# Variants of a minibinder against 16S rRNA aminocarboxypropyltransferase

The target was the 16S rRNA aminocarboxypropyltransferase of *Methanocaldococcus jannaschii*.

Target sequence: MITMPKLFIYHANQCNPKKCTSLKMAKMNKAILLKNPYKVPKNSLILNPYAEKALSPEDKEIVEKFGITALDCSWKEAELMFKKFKFKNQRSLPFLVACNPINYGKPCMLSTLEAFIAALYITNFKDEAWDLTSCFKWAETFIKVNYELLERYSNAKNSMEVVEIQQDFLRK

Starting minibinder sequence: RREEILRVLKAFVEEAKRRGEALRIRYRGFLFFYDPKSGALVVASFRPEDYDLADELREEVEEEL

Modelled complex:
């Protein structure tokens, strides 16, 4: 495989350009910014925090073939999109600790950049995940803080094992 | 409880400094990470009721670094 997975961001909100990871990724040509919801690739892996199925290494082929989409919009707008469009491959990310300045040290409050890093890492596009850390100085810390979890998630057989790893980690 | 966790966190940071390398541990529902090369300190709680405590502990230790 010689091509990087494509990264798509549906971006409907205004945000501070200095802090907005979606705009930074687009500026650095790391992701394709979409403002038209009809252009969101319906077969791509859609990151949805309420999806029943956790992202796992089994999703590698979907990511490779169709890319990953993050919805950088209000929850209300995301709900409307999920009602209007039938996205085939919705996944939630498992427990990870945020390192972006807004939610530093808080679990599960990942920036768009962190969400893509995690998704790529877990589906075994690890070089690509590290490449994304060039977007912000704090981004390398995200992989380092979450290293044990990311490595364990990336070695899971399926979504059920990802959830088991998460629960084992949280029990301590 | 707060004072015990703070003592452990300070000892953890000092150990990372002595080793000159990033360390990461889990302690009583928290994740501690410190990288002496970058200065990054993370104190994360696995429980929402402890998020404010985690922030307070991190800020107190960062003032001493």
């Amino acid at each position: 495989m010689i091509t990087m997975p494509k990264l798509f961001i549906y971006h409907a909100n205004q945000c501070n350009p200095k802090k907005c990871t979606s705009l930074k990724m687009a500026k650095m040509n790391k992701a394709i910014l979409l403002k038209n919801p009809y252009k969101v690739p319906k077969n791509s892996l859609i990151l949805n925090p309420y999806a029943e199925k956790a992202l796992s290494p089994e999703d590698k082929e979907i990511v490779e073939k169709f890319g990953i989409t993050a919805l950088d919009c209000s929850w209300k707008e995301a709900e409307l999109m999920f009602k209007k469009f039938k996205f085939k491959n919705q996944r939630s990310l498992p427990f990870l600790v945020a390192c972006n300045p807004i939610n530093y040290g808080k679990p599960c409050m990942l920036s768009t950049l962190e969400a893509f890093i995690a998704a790529l890492y877990i589906t075994n596009f690890k070089d690509e995940a590290w490449d994304l850390t060039s977007c912000f100085k704090w981004a390398e810390t995200f992989i380092k803080v979450n290293y044990e979890l990311l490595e364990r998630y990336s070695n899971a057989k399926n979504s059920m094992e990802v959830v088991e790893i998460q629960q084992d980690f949280l029990r301590k | 409880r707060r004072e015990e966790i703070l003592r452990v966190l300070k000892a953890f940071v000092e150990e990372a400094k002595r080793r000159g390398e990033a360390l990461r541990i889990r302690y009583r529902g928290f994740l501690f990470f410190y990288d002496p090369k970058s200065g990054a300190l993370v104190v994360a709680s696995f429980r929402p009721e402890d998020y404010d405590l985690a922030d307070e502990l991190r800020e107190e230790v960062e003032e001493e670094l």

Nothing was measured experimentally; all structures and effects on binding were computed predictions.

## Trial 1: A44L

A44L ranked far lower than the starting design, the initial reference. In the binder's third strand, A44 had rested against target V97 and G105, whereas the leucine variant could not be placed reliably. The strand probably lay too close to the target to admit a larger side chain.

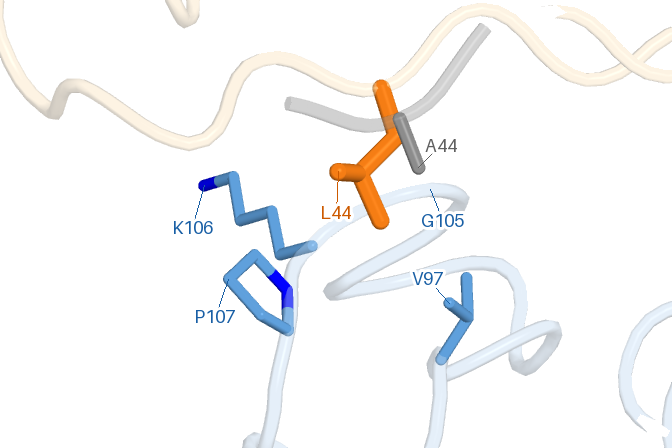
A44L beside target V97, G105, K106 and P107, with the old side chain gray, the new one orange and target residues blue. Throughout, dashed lines are the polar contacts of just the one model drawn; some don't hold up in repeat predictions, and the text doesn't count them.

## Trial 2: R26K

R26K was predicted to boost binding and became the reference. Arginine, in the first strand, had formed a salt bridge with target E148 and packed against F169 and the like-charged K172. Lysine gave up the E148 and K172 contacts but kept F169 and hydrogen-bonded to its backbone. Which part of this exchange mattered was unclear.

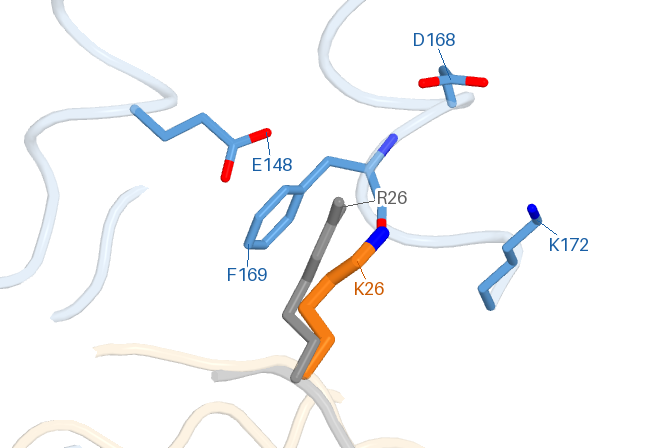
R26K with target E148, D168, F169 and K172.

## Trial 3: A44V

Predicted affinity fell sharply with A44V. Alanine's fit against target V97 and G105 again gave way to an uncertain binding mode. Since even valine was poorly tolerated, the space seemed to hold little more than a methyl group.

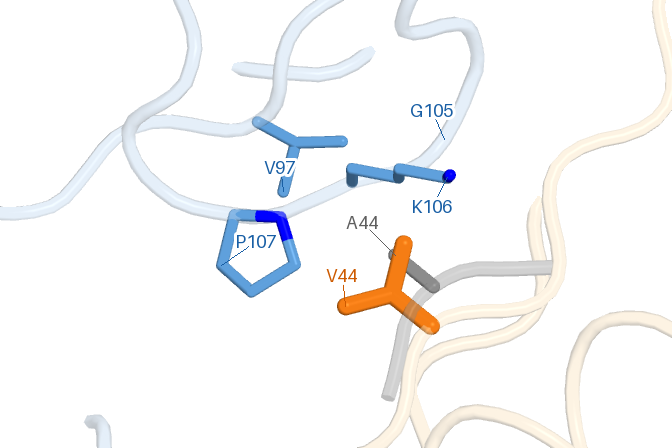
A44V with target V97, G105, K106 and P107.

## Trial 4: R24I+K26I+L31I

R24I+K26I+L31I greatly underperformed in silico, yielding no dependable complex. Binder R24 and K26 had hydrogen-bonded to the target backbone at K144 and F169, respectively, while L31 had grazed target V97, V145 and F169. Isoleucine side chains cannot form such bonds, a plausible cost, although no single change could be blamed.

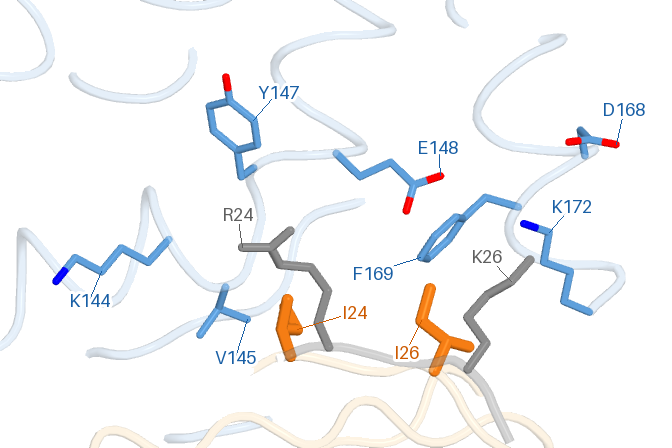
R24I+K26I with target K144, V145, Y147, E148, D168, F169 and K172.

## Trial 5: Y51W

Y51W was predicted to be harmful. Tyrosine, in the binder's second helix, had lain against target K106 and P107. Tryptophan kept both and reached M109, while binder K26 gained a hydrogen bond to the backbone of target R171. These added contacts did not explain the decline.

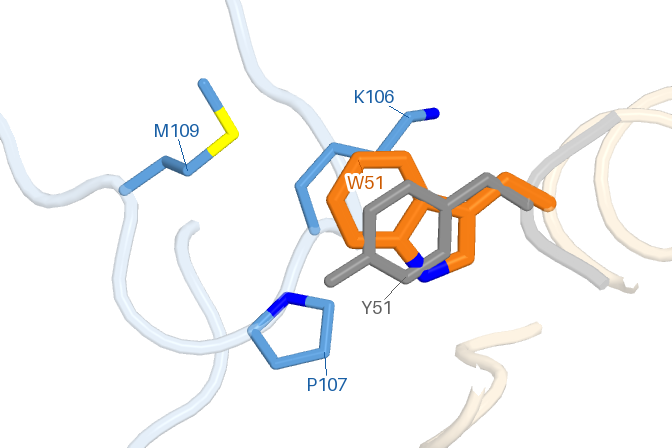
Y51W with target K106, P107 and M109.

## Trial 6: V43T

V43T ranked slightly lower than the reference. Both residues only brushed target G105 from the third strand, and binder K26 again gained a bond to the target R171 backbone. Threonine resembles valine in shape but is polar, so the small cost may have arisen in the binder's own packing.

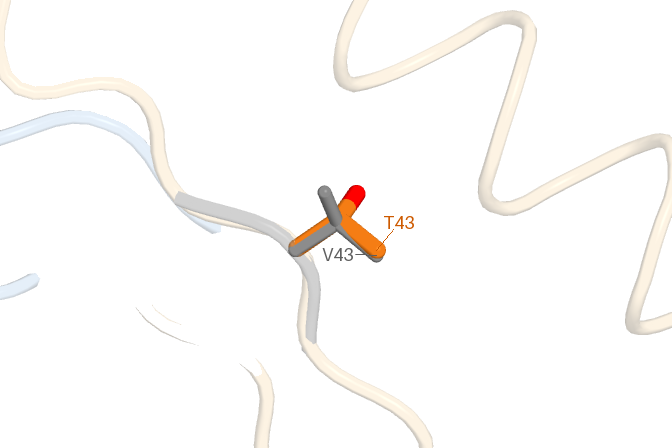
V43T, with no target residue near enough to draw.

## Trial 7: L31W

L31W was predicted to diminish binding greatly. Where leucine had skimmed the target from the second strand, tryptophan pressed against V145 and F169, and binder K26 gained the bond to target R171. However, binder D35 lost its salt bridge with target K144, and A44 its contact with target G105. The bulky ring may have levered the sheet out of position.

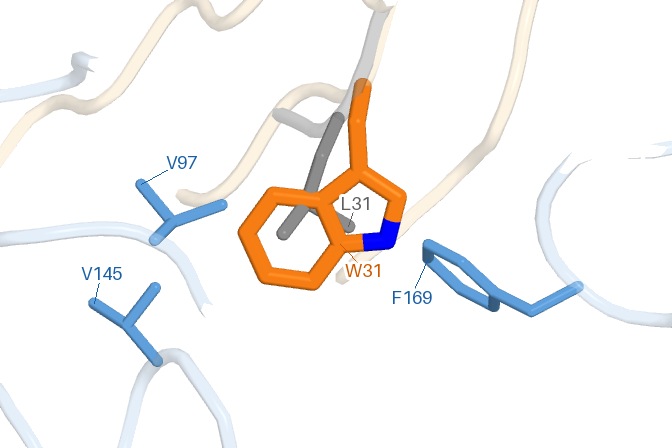
L31W with target V97, V145 and F169.

## Trial 8: R24E+S45V+F46L

With R24E+S45V+F46L, predicted affinity fell steeply. E24 replaced a hydrogen bond to the target K144 backbone with a negative charge near target E148. L46 retained only F95 of the loop phenylalanine's target partners, F95, F169 and L170, while V45 remained peripheral. Binder A44 also lost target V97, and binder D55 its salt bridge with target K106. Repulsion and poorer packing were plausible but inseparable causes.

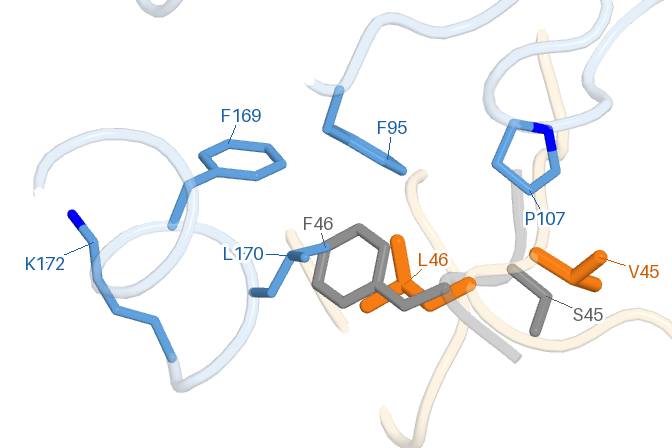
S45V+F46L with target F95, P107, F169, L170 and K172.

## Trial 9: F33M

F33M ranked far lower. The second-strand phenylalanine had packed against target K144 and V145; with methionine, no convincing arrangement emerged. A flat, rigid ring probably covered the nonpolar parts of those residues better than a flexible chain could.

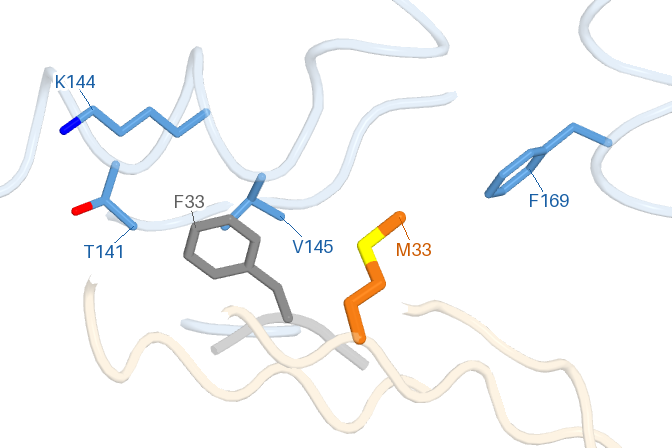
F33M with target T141, K144, V145 and F169.

## Trial 10: Y34F+K37E+D55E

Y34F+K37E+D55E underperformed the reference in silico. Binder positions 34 and 37 had no lasting target contact before or after. In the second helix, E55 kept the charge of D55 but lost its salt bridge with target K106. That loss could not be separated from possible effects of the other changes within the binder.

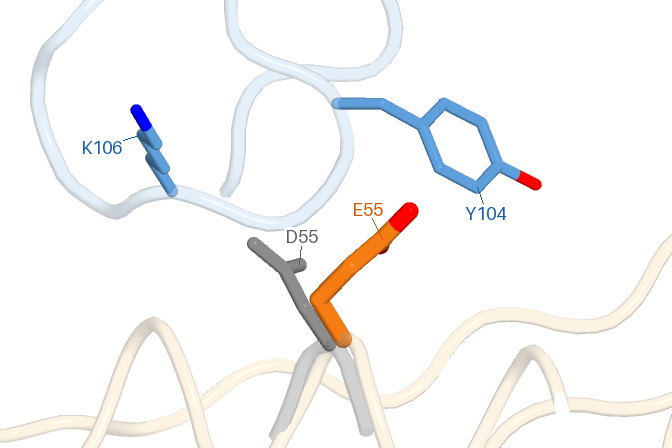
D55E with target Y104 and K106.

## Trial 11: S45F

S45F was predicted to diminish binding. Serine, at the end of the third strand, had scarcely reached target G105 and P107, whereas phenylalanine packed against K106 and P107. Binder Y51 gained a hydrogen bond to K106 but lost P107, and binder D55 lost its salt bridge. The ring appeared to make its contacts at its neighbours' expense.

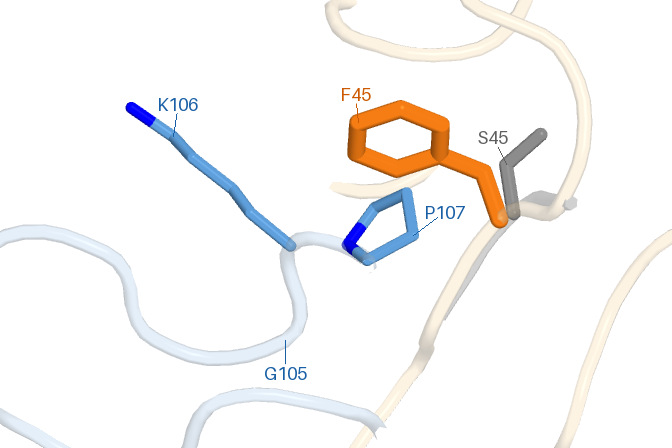
S45F with target G105, K106 and P107.

## Trial 12: S45G

Predicted affinity rose with S45G, which joined R26K in the reference. Glycine, like serine, made only glancing contact with target G105 and P107, so the contacts offered no explanation. Removing the side chain may have helped the flanking binder residues, A44 and F46, to settle.

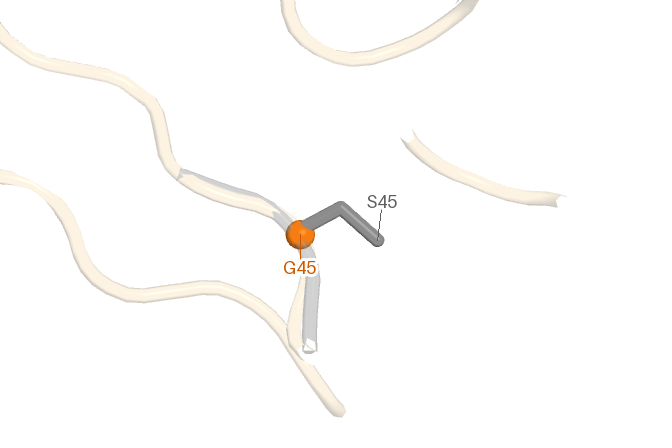
S45G, with no target residue within drawing range.

## Trial 13: I25E+R28E+D55E

I25E+R28E+D55E ranked slightly higher and was carried forward as the reference. None of the glutamates engaged the target steadily. I25 had not done so either, but R28 had grazed target K172 and D55 had paired with target K106. Binder L31 now packed against target F169, while Y51 lost target K106. Removing a positive charge near K172 may have helped, though no change was isolated. The K106 salt bridge was evidently dispensable in this combination.

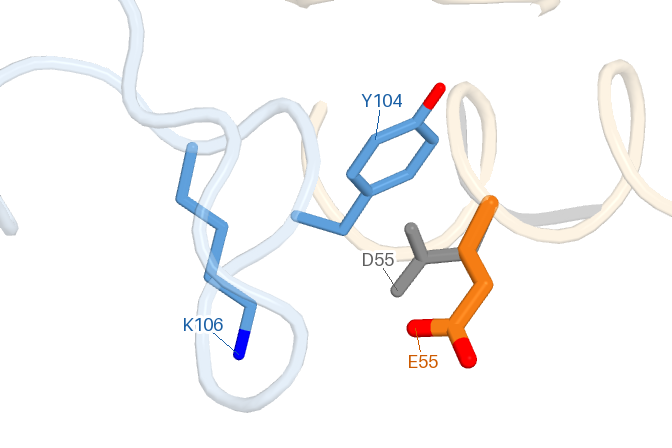
D55E beside target Y104 and K106.

## Trial 14: F33W+G45I+F46M

F33W+G45I+F46M was predicted to be very harmful, leaving the binder's placement uncertain. It replaced the rings that had met target K144 and V145 (F33) and target F95, F169 and L170 (F46), and added bulk near target G105 and P107. Any of these could have spoiled the fit.

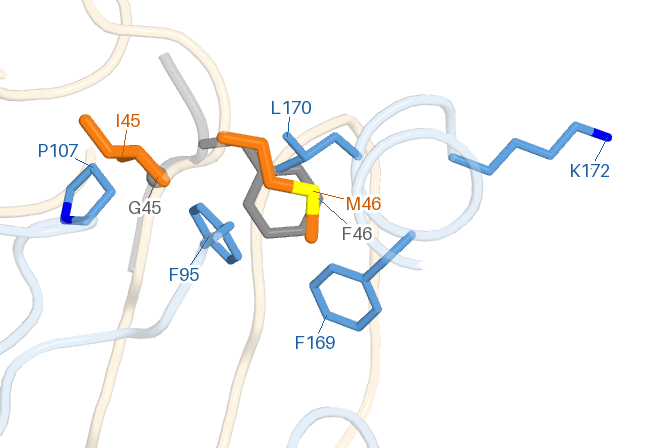
G45I+F46M with target F95, P107, F169, L170 and K172.

## Trial 15: K26Q

K26Q was predicted to be harmless, ranking about level with the reference, which kept lysine. Glutamine reproduced lysine's hydrogen bond to the target F169 backbone and its packing, which by now included both F169 and K172. A positive charge therefore seemed unnecessary here.

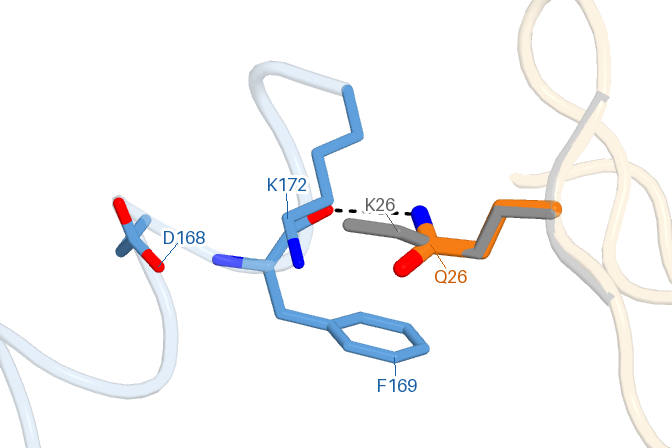
K26Q with target D168, F169 and K172.

## Trial 16: G45A

G45A probably underperformed in silico. Glycine had lightly touched target G105 and P107, and alanine brushed only P107. Though uncertain, the result agreed with those for serine and phenylalanine in suggesting that position 45 was best left without a side chain.

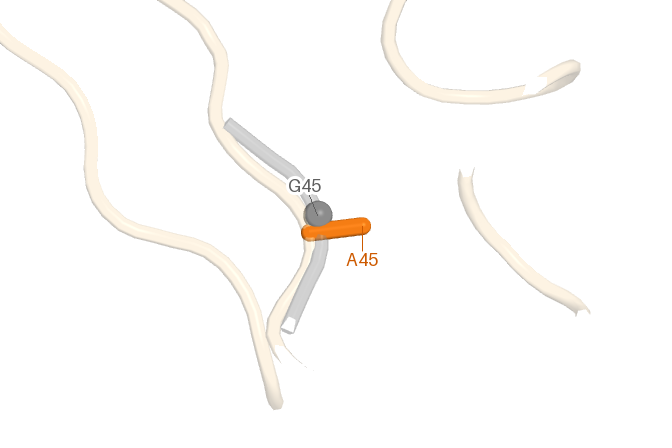
G45A, with no target residue close enough to show.

## Trial 17: R24Q

Predicted affinity fell with R24Q. Glutamine hydrogen-bonded to target E148 instead of the K144 backbone, and binder R1 and R47 came near the like-charged target K172. Arginine's longer reach to the backbone may have anchored the first strand in a way the substitute bond did not.

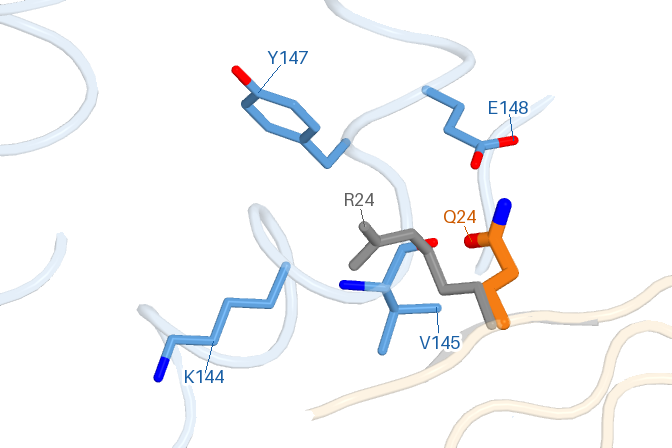
R24Q with target K144, V145, Y147 and E148.

## Trial 18: R24D+K26T+F46M

R24D+K26T+F46M ranked lower. D24 lost the bond to target K144 and sat near the like-charged E148. T26 still packed against target F169 and K172 but lacked the hydrogen bond, and M46 kept target F169 and L170 but not F95. A new bond between the backbones of binder G29 and target K172 apparently failed to offset these losses, whose individual weights were unknown.

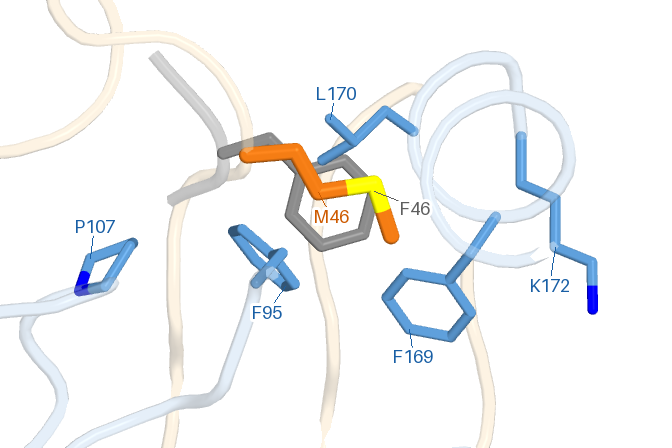
F46M with target F95, P107, F169, L170 and K172.

## Trial 19: K26R

K26R left predicted affinity about unchanged, and the reference stood. Arginine regained its salt bridge with target E148 while keeping lysine's packing and its bond to the F169 backbone; binder G29 also bonded to the target K172 backbone. Lysine's earlier advantage thus seemed to depend on context, perhaps because arginine had then lacked the F169 bond.

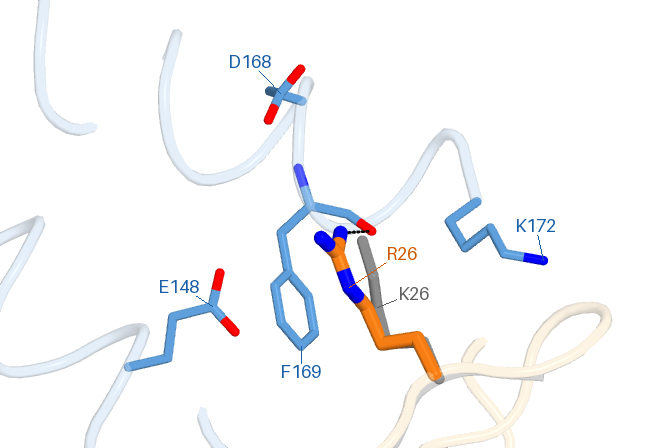
K26R with target E148, D168, F169 and K172.

## The final design: I25E+R26K+R28E+S45G+D55E

The best design was the reference established in trial 13. It ranked far higher than the start, and its interface was predicted with confidence.

Final sequence: RREEILRVLKAFVEEAKRRGEALREKYEGFLFFYDPKSGALVVAGFRPEDYDLAEELREEVEEEL

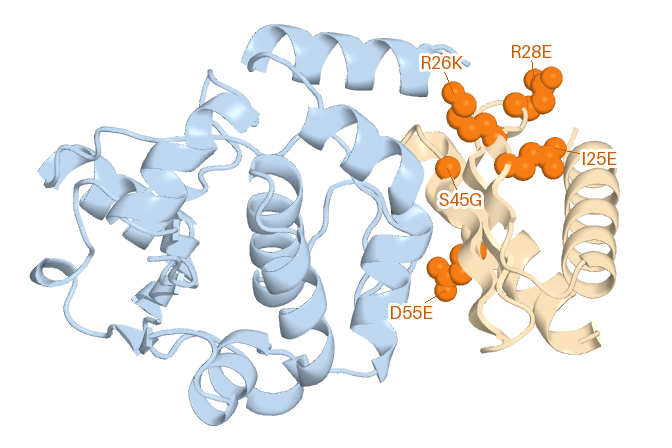
The final complex, with the target pale blue, the binder pale orange and side chains that differ from the start as orange spheres.

The predictions favored a closely fitted sheet, with alanine at binder position 44 against target V97 and G105, glycine at 45, and phenylalanine at 33 against target K144 and V145. Phenylalanine also appeared to suit position 46, against target F95, F169 and L170, although it was only replaced in combinations. Hydrogen bonds to the target backbone were best supplied by arginine at 24 and a long donor at 26, where lysine, glutamine and arginine ultimately ranked alike.

Binder L31 against target F169 and Y51 against target P107 were both preferred to tryptophan. The remaining contacts were never varied: the salt bridge from binder D35 to target K144, the L41 backbone bond to target Y104, and the packing of binder V42 and R58 around that tyrosine.

The predictions disfavored added bulk at 31, 44, 45 and 51, methionine at 33, and combinations that put an acidic residue at 24 near target E148. Overall, they favored preserving the close fit over enlarging side chains to gain contacts.